Interviewer: The target is DNA mismatch repair protein MutT, from Actinomycetota.

Target sequence: MSEQIVLAAGGIIRNNSNEFLVIHRSKYDDWSFPKGKLDHGEELEECALREVHEETGFYCELRDFLGTVAYVDRKGREKKVYYWQMKILDGYFQENSEVDAIDWLHKAQALEILSYSHDRELLTQISST

Starting antibody Fv, each chain numbered sequentially: VH: EVQLVESGGGVVQPGRSLRLSCAASGFSFRFTQMHWVRQAPGKGLEWVAVITDVRNKTYYADSVKGRFTISRDNSKSTLYLQMNNLRAEDTAVYYCARGALSTVIFGGIPFGSFDYWGQGTLVTVSS VL: QSVLTQPPSVSAAPGQKVTISCSGSSSNIGSYGVSWYQQLPGTAPKLLIYDNSKRQSGIPDRFSGSKSGTSATLGITGLQTGDEADYYCGTYDSSSNSAVFGGGTKLTVL

Computed backbone of the complex, before any changes:
Amino acid sequence: MSEQIVLAAGGIIRNNSNEFLVIHRSKYDDWSFPKGKLDHGEELEECALREVHEETGFYCELRDFLGTVAYVDRKGREKKVYYWQMKILDGYFQENSEVDAIDWLHKAQALEILSYSHDRELLTQISST
Amino acid sequence: EVQLVESGGGVVQPGRSLRLSCAASGFSFRFTQMHWVRQAPGKGLEWVAVITDVRNKTYYADSVKGRFTISRDNSKSTLYLQMNNLRAEDTAVYYCARGALSTVIFGGIPFGSFDYWGQGTLVTVSS
Amino acid sequence: QSVLTQPPSVSAAPGQKVTISCSGSSSNIGSYGVSWYQQLPGTAPKLLIYDNSKRQSGIPDRFSGSKSGTSATLGITGLQTGDEADYYCGTYDSSSNSAVFGGGTKLTVL
Repeated sequence: MSEQIVLAAGGIIRNNSNEFLVIHRSKYDDWSFPKGKLDHGEELEECALREVHEETGFYCELRDFLGTVAYVDRKGREKKVYYWQMKILDGYFQENSEVDAIDWLHKAQALEILSYSHDRELLTQISST
Repeated sequence: EVQLVESGGGVVQPGRSLRLSCAASGFSFRFTQMHWVRQAPGKGLEWVAVITDVRNKTYYADSVKGRFTISRDNSKSTLYLQMNNLRAEDTAVYYCARGALSTVIFGGIPFGSFDYWGQGTLVTVSS
Repeated sequence: QSVLTQPPSVSAAPGQKVTISCSGSSSNIGSYGVSWYQQLPGTAPKLLIYDNSKRQSGIPDRFSGSKSGTSATLGITGLQTGDEADYYCGTYDSSSNSAVFGGGTKLTVL
């Protein structure tokens, strides 16, 4: 039986004030970075941009690859998330079935609000400047 | 079932070249970091090289830099090691190893642990 | 000369406990997760412990790992004759940008 690993991609989005975009999901009452599962046949970069747009309404420019985060998800599945830095080109947030709010936070504030240790570990490695 | 099967080992003279292959099955090869690790007869383990899943970045042990090239073919789920200008000290069993899931951020080399290993293929460099 | 230092051998009787140490530096064990591998005679290495203390799937709970500062320890309780093997620690070393291993420890079960 083949090993199952959930593959996902997402974005770390920073504005001109060095604030990081975080999303809130009403179902889980949690704060995290925008990300989602890789579709069959999809490239990781496509997935990252698509999931950011689906969750936040923003069309982004892909910047530097940041790395991968590995953890066990709520369903007990091993998950690997590929993150890129991104810059917003266009769009606006609209509440959707998964995400009901976003916020722009400086690193210290984002570290306080992020719900998961793997997201805080990721942000800790990212320069505040 | 995860499987890694190395091939291409043999006896070669110093200065010659050899290409090793590792056939992978039972997992999403394309989305894994793959390594070569070697073990000289009666000696310990020595890491040789890694190739990443994103942008196929490669890193090498100092002992093999400039002589060995790690590569992959994701369509065939196969890892390769091209070994040029072989020396007697390259004599070893060469293992294909899968990098376990790990968090790797900002310029880190994508290491955590090696969670599956092949059986190895012996390379003997002697005149 | 291995970057990580392990005792060359350890021994204990069946049923007893043994520990195997692995000493490094701030550029490796002090900063990065430690893994442990068992190599039975004539076989490939097998992962026992990763990320300092987490057991790989299928590894009995009598194998344990820990880390303090720049040192790591593999513990094996309830020793069995089938545990007789070489044991290696491994981690990332930022000073050489490489995976590094200890020199290995031969466990003899008397």

Designer: All structures and changes in binding here come from computation, not measurement.

Interviewer: What happens with heavy L101N and I105L?

Designer: Heavy Leu101 rests against target Ile5, Glu78 and Lys80, and heavy Ile105 against target Leu122 and Gln125. The pair is predicted to be neutral, so the baseline stays. Leu105 keeps both partners, while Asn101 retains only Ile5. Backbone hydrogen bonds to target Met1 and Glu3 also disappear, apparently at little net cost.

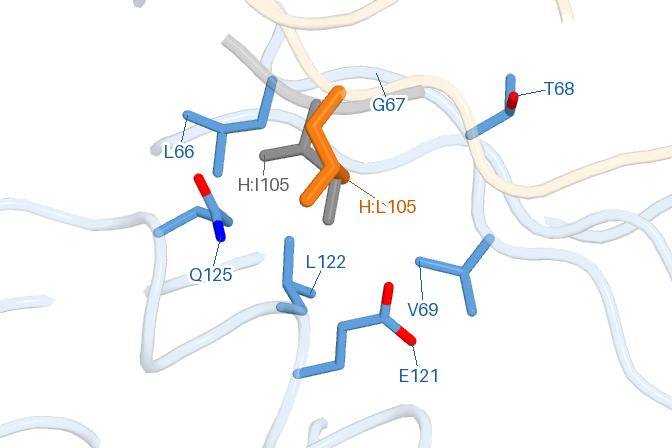
Heavy I105L near target Leu122 and Gln125, with the old side chain gray, the new one orange and target residues blue. These views use one predicted model apiece and draw its polar contacts as dashes; the text follows the consensus of the predictions, so the two can differ.

Interviewer: And heavy R30Y with R55W?

Designer: Heavy Arg30 forms a salt bridge with target Glu43, while heavy Arg55 grazes target Arg63, Phe65 and Trp84. Predicted affinity falls sharply, and no reliable binding arrangement emerges. Tyrosine cannot replace the charge pairing, though the bulky tryptophan could also be responsible.

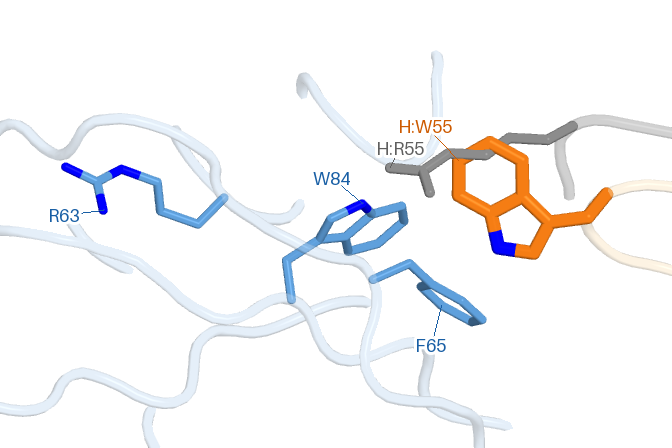
Heavy R55W with target Arg63, Phe65 and Trp84.

Interviewer: What about two tryptophans, heavy D53W and L101W?

Designer: Heavy Asp53 makes a salt bridge to target Lys80 and both hydrogen-bonds and packs with target Tyr82. Heavy Leu101 also touches Lys80. Predicted affinity is far lower, with no dependable placement of the antibody. The rings probably crowd this patch while removing the lysine's charge partner.

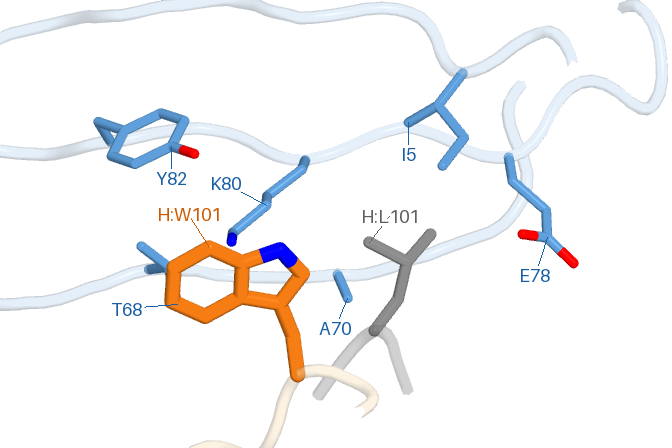
Heavy L101W, overlaid on the baseline pose, with target Ile5, Glu78 and Lys80.

Interviewer: How do heavy F31L and F106L fare?

Designer: Heavy Phe31 nestles against target Leu7, Leu38 and Leu44, and its backbone hydrogen-bonds to Lys80 and Tyr82. Heavy Phe106 contacts target Leu66, Gln125 and Ile126, with a backbone bond to Leu66. The variant is predicted to be strongly deleterious, and its pose is uncertain. Leucine may be too small for one or both sites.

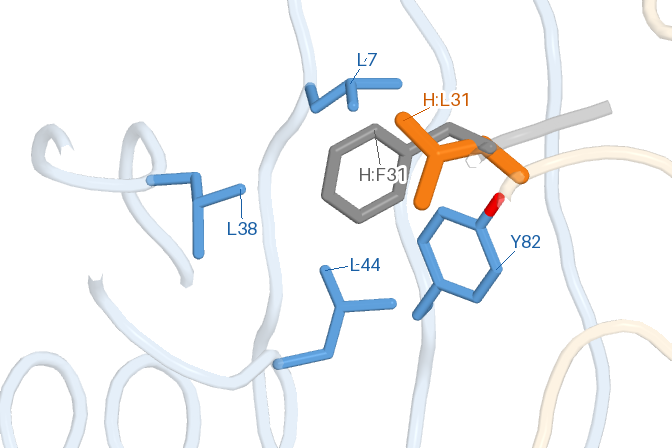
Heavy F31L with target Leu7, Leu38, Leu44 and Tyr82.

Interviewer: Suppose heavy F31L comes with F106W instead?

Designer: The same two phenylalanines leave their leucine-rich patches. Predicted affinity decreases greatly, again without a trustworthy complex. A larger ring at heavy 106 evidently cannot rescue this variant, and may itself fit poorly.

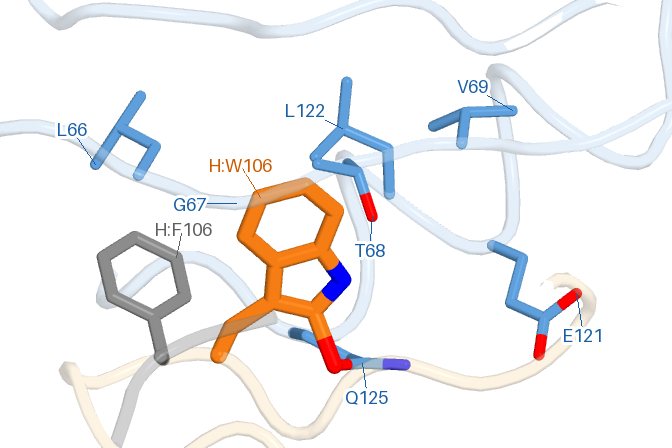
Heavy F106W with target Leu66, Leu122 and Gln125.

Interviewer: And heavy F31L with S102D?

Designer: Heavy Phe31 sits on the target leucines, whereas heavy Ser102 only brushes target Thr68 and Ala70. Predicted affinity is much lower, and the binding mode is unresolved. F31L is the common suspect across these variants, although it never appears alone.

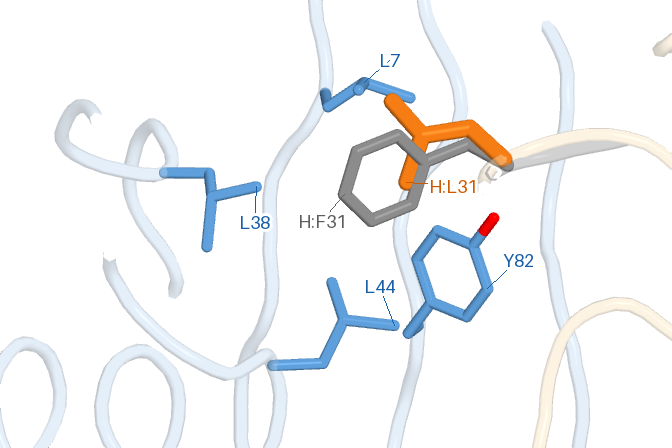
Heavy F31L, overlaid on the baseline pose, with target Leu7, Leu38 and Leu44.

Interviewer: What do heavy T103I and F106Y do?

Designer: Heavy Thr103 touches target Val69 and hydrogen-bonds to the Ala70 backbone, while heavy Phe106 lies against target Leu66, Gln125 and Ile126. Predicted affinity falls steeply, leaving no convincing pose. One substitution removes a hydroxyl and the other adds one beside nonpolar residues, so either could matter.

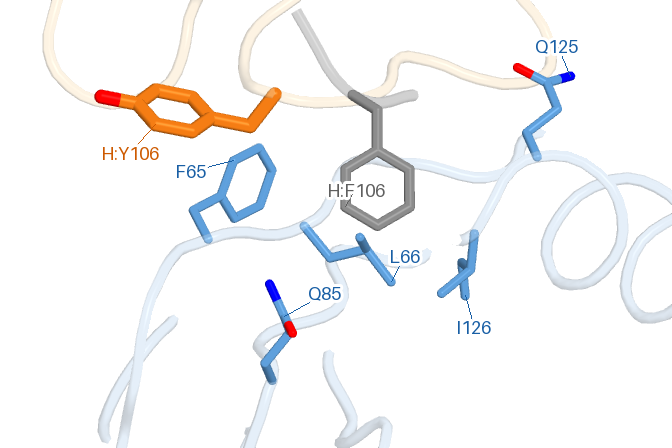
Heavy F106Y with target Leu66, Gln125 and Ile126.

Interviewer: What about heavy R55E and I105T?

Designer: Heavy Arg55 lies loosely by target Arg63, Phe65 and Trp84, and heavy Ile105 meets target Leu122 and Gln125. The pair is predicted to be beneficial and becomes the baseline. Glu55 just skims target Phe65, Thr105 skims target Leu66 and Gly67, and heavy Phe106 loses its backbone bond. These contacts don't explain the gain, though removing a positive charge near Arg63 may help.

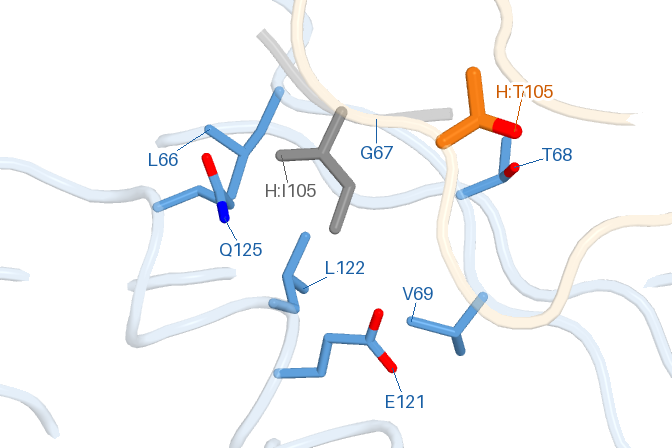
Heavy I105T with target Leu66, Gly67, Leu122 and Gln125.

Interviewer: And heavy S102A with G107R?

Designer: Heavy Ser102 now grazes target Val69 and Ala70, and heavy Gly107 has no stable contact. Predicted affinity rises substantially, so both substitutions join the baseline. Ala102 hardly touches the target, but Arg107 hydrogen-bonds to the target backbone at Phe65 and, through its own backbone, at Leu66. Heavy Thr105 also gains hydrogen bonds to target Thr68. Together they probably fasten the CDR-H3 loop along the target's strand.

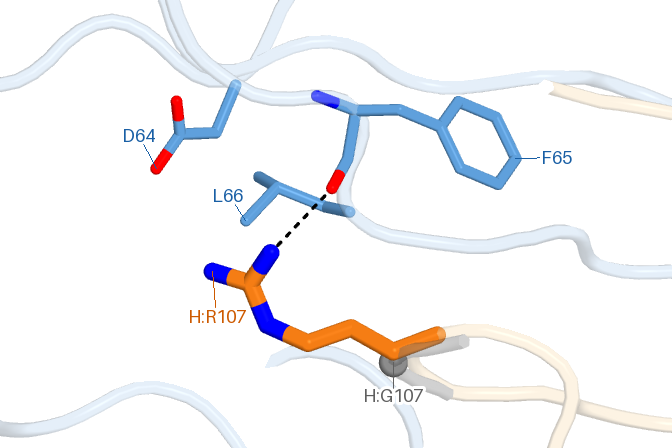
Heavy G107R with target Asp64, Phe65 and Leu66.

Interviewer: How about heavy D53L and E55H?

Designer: Heavy Asp53 engages target Lys80 and Tyr82, while heavy Glu55 is in slight contact with target Phe65. This variant is predicted to be highly deleterious and has no well-defined pose. Leucine offers neither the salt bridge nor the hydrogen bond, making it the likelier cause.

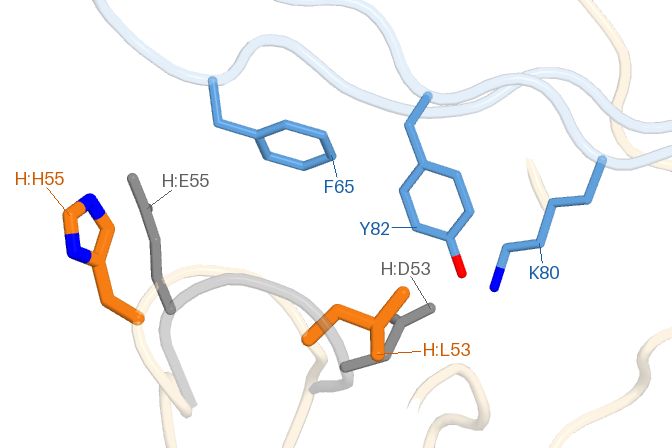
Heavy D53L and E55H, overlaid on the baseline pose, with target Phe65, Lys80 and Tyr82.

Interviewer: What follows from heavy E55R and L101F?

Designer: Heavy Glu55 skims target Phe65, and heavy Leu101 fits among target Ile5, Ala70, Glu78 and Lys80. Predicted affinity decreases. The restored arginine returns near target Arg63, and Phe101 keeps only Ile5 and Lys80. Charge repulsion, a poorer fit or both may be at work.

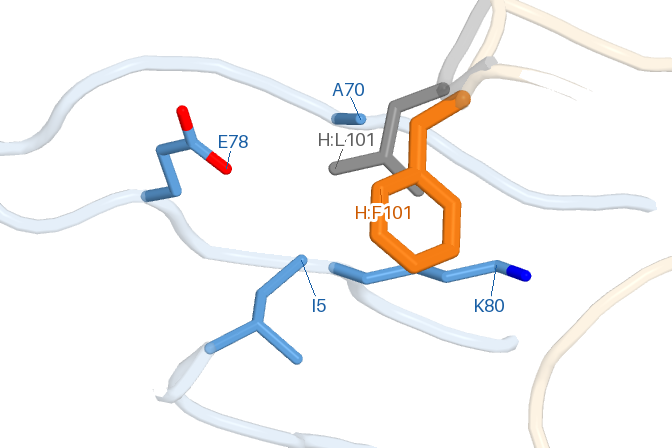
Heavy L101F with target Ile5, Ala70, Glu78 and Lys80.

Interviewer: And heavy F31Y with T103F?

Designer: In this baseline, heavy Phe31 contacts target Leu7, Leu44 and Tyr82, and heavy Thr103 bonds backbone to backbone with target Ala70. Predicted affinity is about unchanged, so neither is kept. Both positions retain their backbone bonds. Tyr31 holds the leucines but stops packing against Tyr82, while Phe103 reaches target Ser117, His118 and Glu121. Both rings seem tolerated, though a gain could be masking a loss.

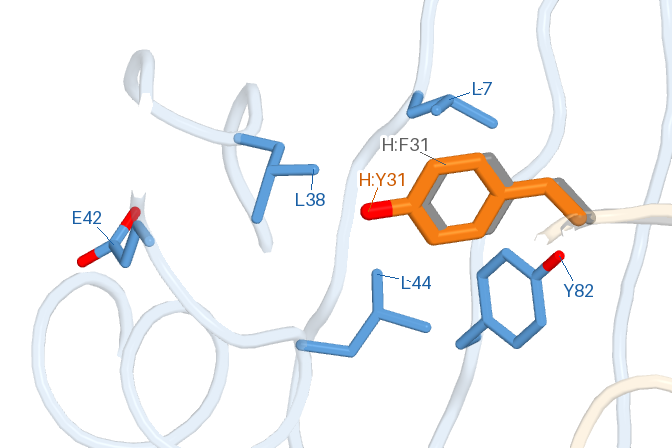
Heavy F31Y with target Leu7, Leu44 and Tyr82.

Interviewer: What if heavy T103F is paired with R98K?

Designer: Heavy Arg98 makes a salt bridge to target Glu3, and heavy Thr103 has its backbone bond to target Ala70. Predicted affinity falls a long way. Lys98 finds no lasting partner, while Phe103 keeps the backbone bond without the extra packing. Since T103F appears in a neutral variant, suspicion rests on R98K. Lysine has the charge but perhaps lacks the reach and geometry.

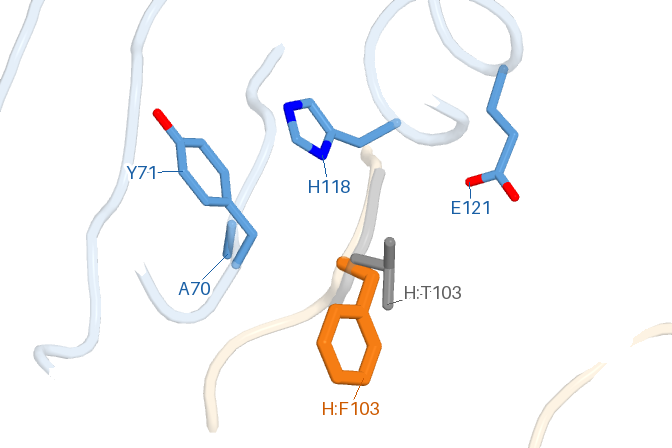
Heavy T103F with target Ala70, His118 and Glu121.

Interviewer: How do heavy F106Y and R107S compare?

Designer: Heavy Phe106 covers target Leu66, Gln125 and Ile126, and heavy Arg107 bonds to the target backbone at Phe65 and Leu66. Predicted affinity is markedly lower. Tyr106 keeps only Gln125, Ser107 keeps only the Leu66 bond, and heavy Leu101 loses target Ala70. The loop's grip probably weakens in several places at once.

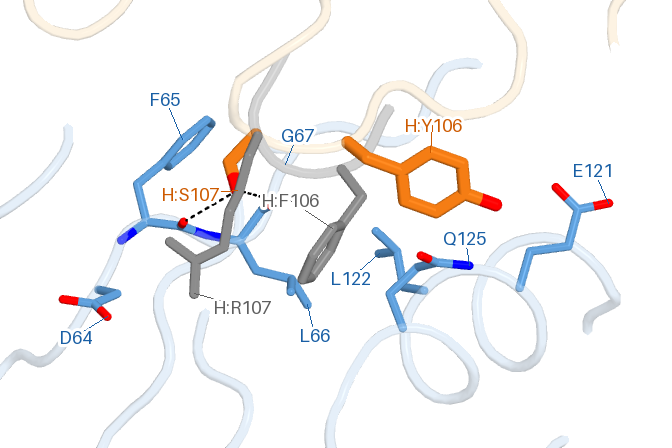
Heavy F106Y and R107S with target Phe65, Leu66 and Gln125.

Interviewer: What about heavy V54I and F106K?

Designer: Heavy Val54 sits against target Phe65 and Tyr82, and heavy Phe106 against target Leu66, Gln125 and Ile126. The result is a large decrease in predicted affinity. Ile54 adds target Trp84, and heavy Glu55 settles onto Phe65. Lys106 touches Gln125 and hydrogen-bonds to its backbone but abandons Leu66 and Ile126. That lost hydrophobic packing likely outweighs the additions.

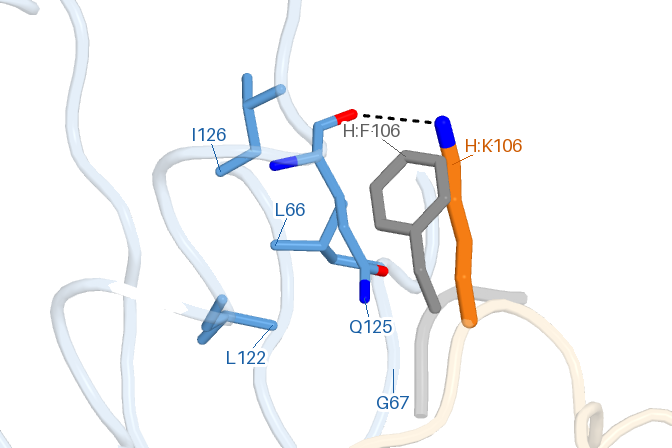
Heavy F106K with target Leu66, Gln125 and Ile126.

Interviewer: And heavy F31S with V104T?

Designer: Heavy Phe31 packs with target Leu7, Leu44 and Tyr82, and heavy Val104 with the target helix at His118, Glu121 and Leu122. Together they are predicted to be severely deleterious. Ser31 preserves the backbone bonds but packs only against Leu7. Thr104 gains a hydrogen bond to Glu121 and loses His118, while heavy Phe106 loses target Ile126. Small polar groups appear to replace nonpolar surface poorly here.

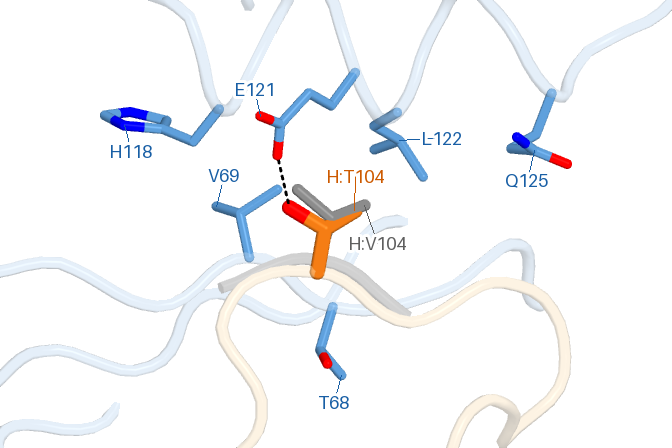
Heavy V104T with target His118, Glu121 and Leu122.

Interviewer: What happens with heavy D53L and F106G?

Designer: Heavy Asp53 pairs with target Lys80 and Tyr82, and heavy Phe106 lies on target Leu66, Gln125 and Ile126. Predicted affinity falls heavily, and the antibody adopts a different pose. Leu53 merely rests on Tyr82, while Gly106 ends up brushing target Glu3 and Ile5. Removing both a polar and a hydrophobic anchor plausibly lets the antibody shift.

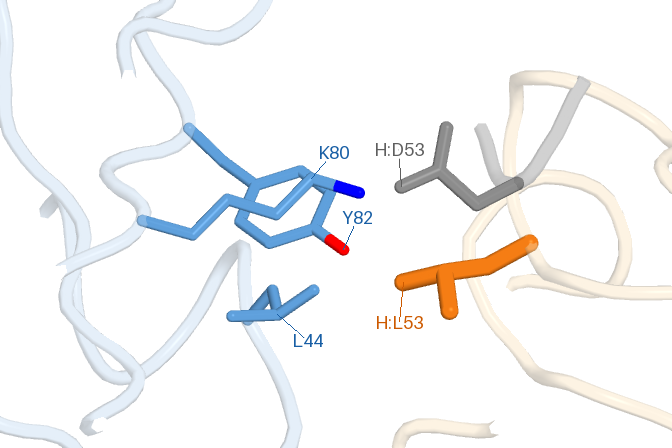
Heavy D53L with target Leu44, Lys80 and Tyr82.

Interviewer: Which design is best overall?

Designer: The baseline carrying heavy R55E, S102A, I105T and G107R. Its predicted affinity is far higher than the starting design's, and its interface is modelled with confidence.

Final sequence: VH: EVQLVESGGGVVQPGRSLRLSCAASGFSFRFTQMHWVRQAPGKGLEWVAVITDVENKTYYADSVKGRFTISRDNSKSTLYLQMNNLRAEDTAVYYCARGALATVTFRGIPFGSFDYWGQGTLVTVSS VL: QSVLTQPPSVSAAPGQKVTISCSGSSSNIGSYGVSWYQQLPGTAPKLLIYDNSKRQSGIPDRFSGSKSGTSATLGITGLQTGDEADYYCGTYDSSSNSAVFGGGTKLTVL

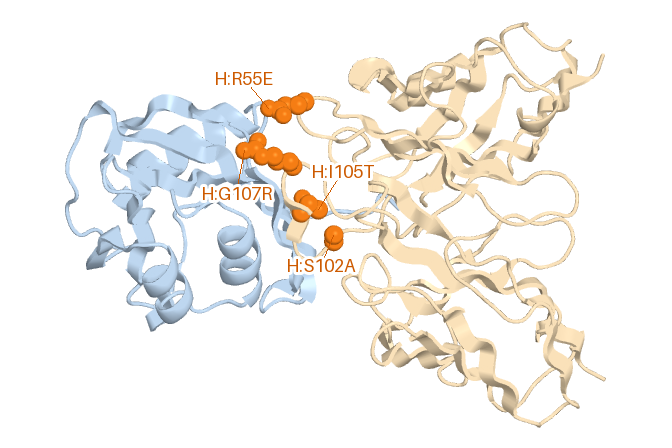
The final complex, with the target pale blue, the antibody pale orange and side chains that differ from the start as orange spheres.

Interviewer: So what does this target want from a binder?

Designer: The predictions favor a heavy-chain interface whose CDR-H3 hydrogen-bonds along the target strand from Phe65 to Ala70, using the backbone at 103, threonine at 105 and arginine at 107. They favor an aromatic ring at heavy 31 against target Leu7 and Leu44, and phenylalanine at heavy 106 against target Leu66 and Ile126. Compact nonpolar side chains suit heavy 54, 101 and 104. Heavy Arg30, Asp53 and Arg98 supply salt bridges to target Glu43, Lys80 and Glu3, respectively.

The predictions argue against breaking those salt bridges, shrinking heavy 31, replacing heavy Phe106, or placing a positive charge at heavy 55 near target Arg63. Because substitutions come in pairs, each single-position preference remains an inference.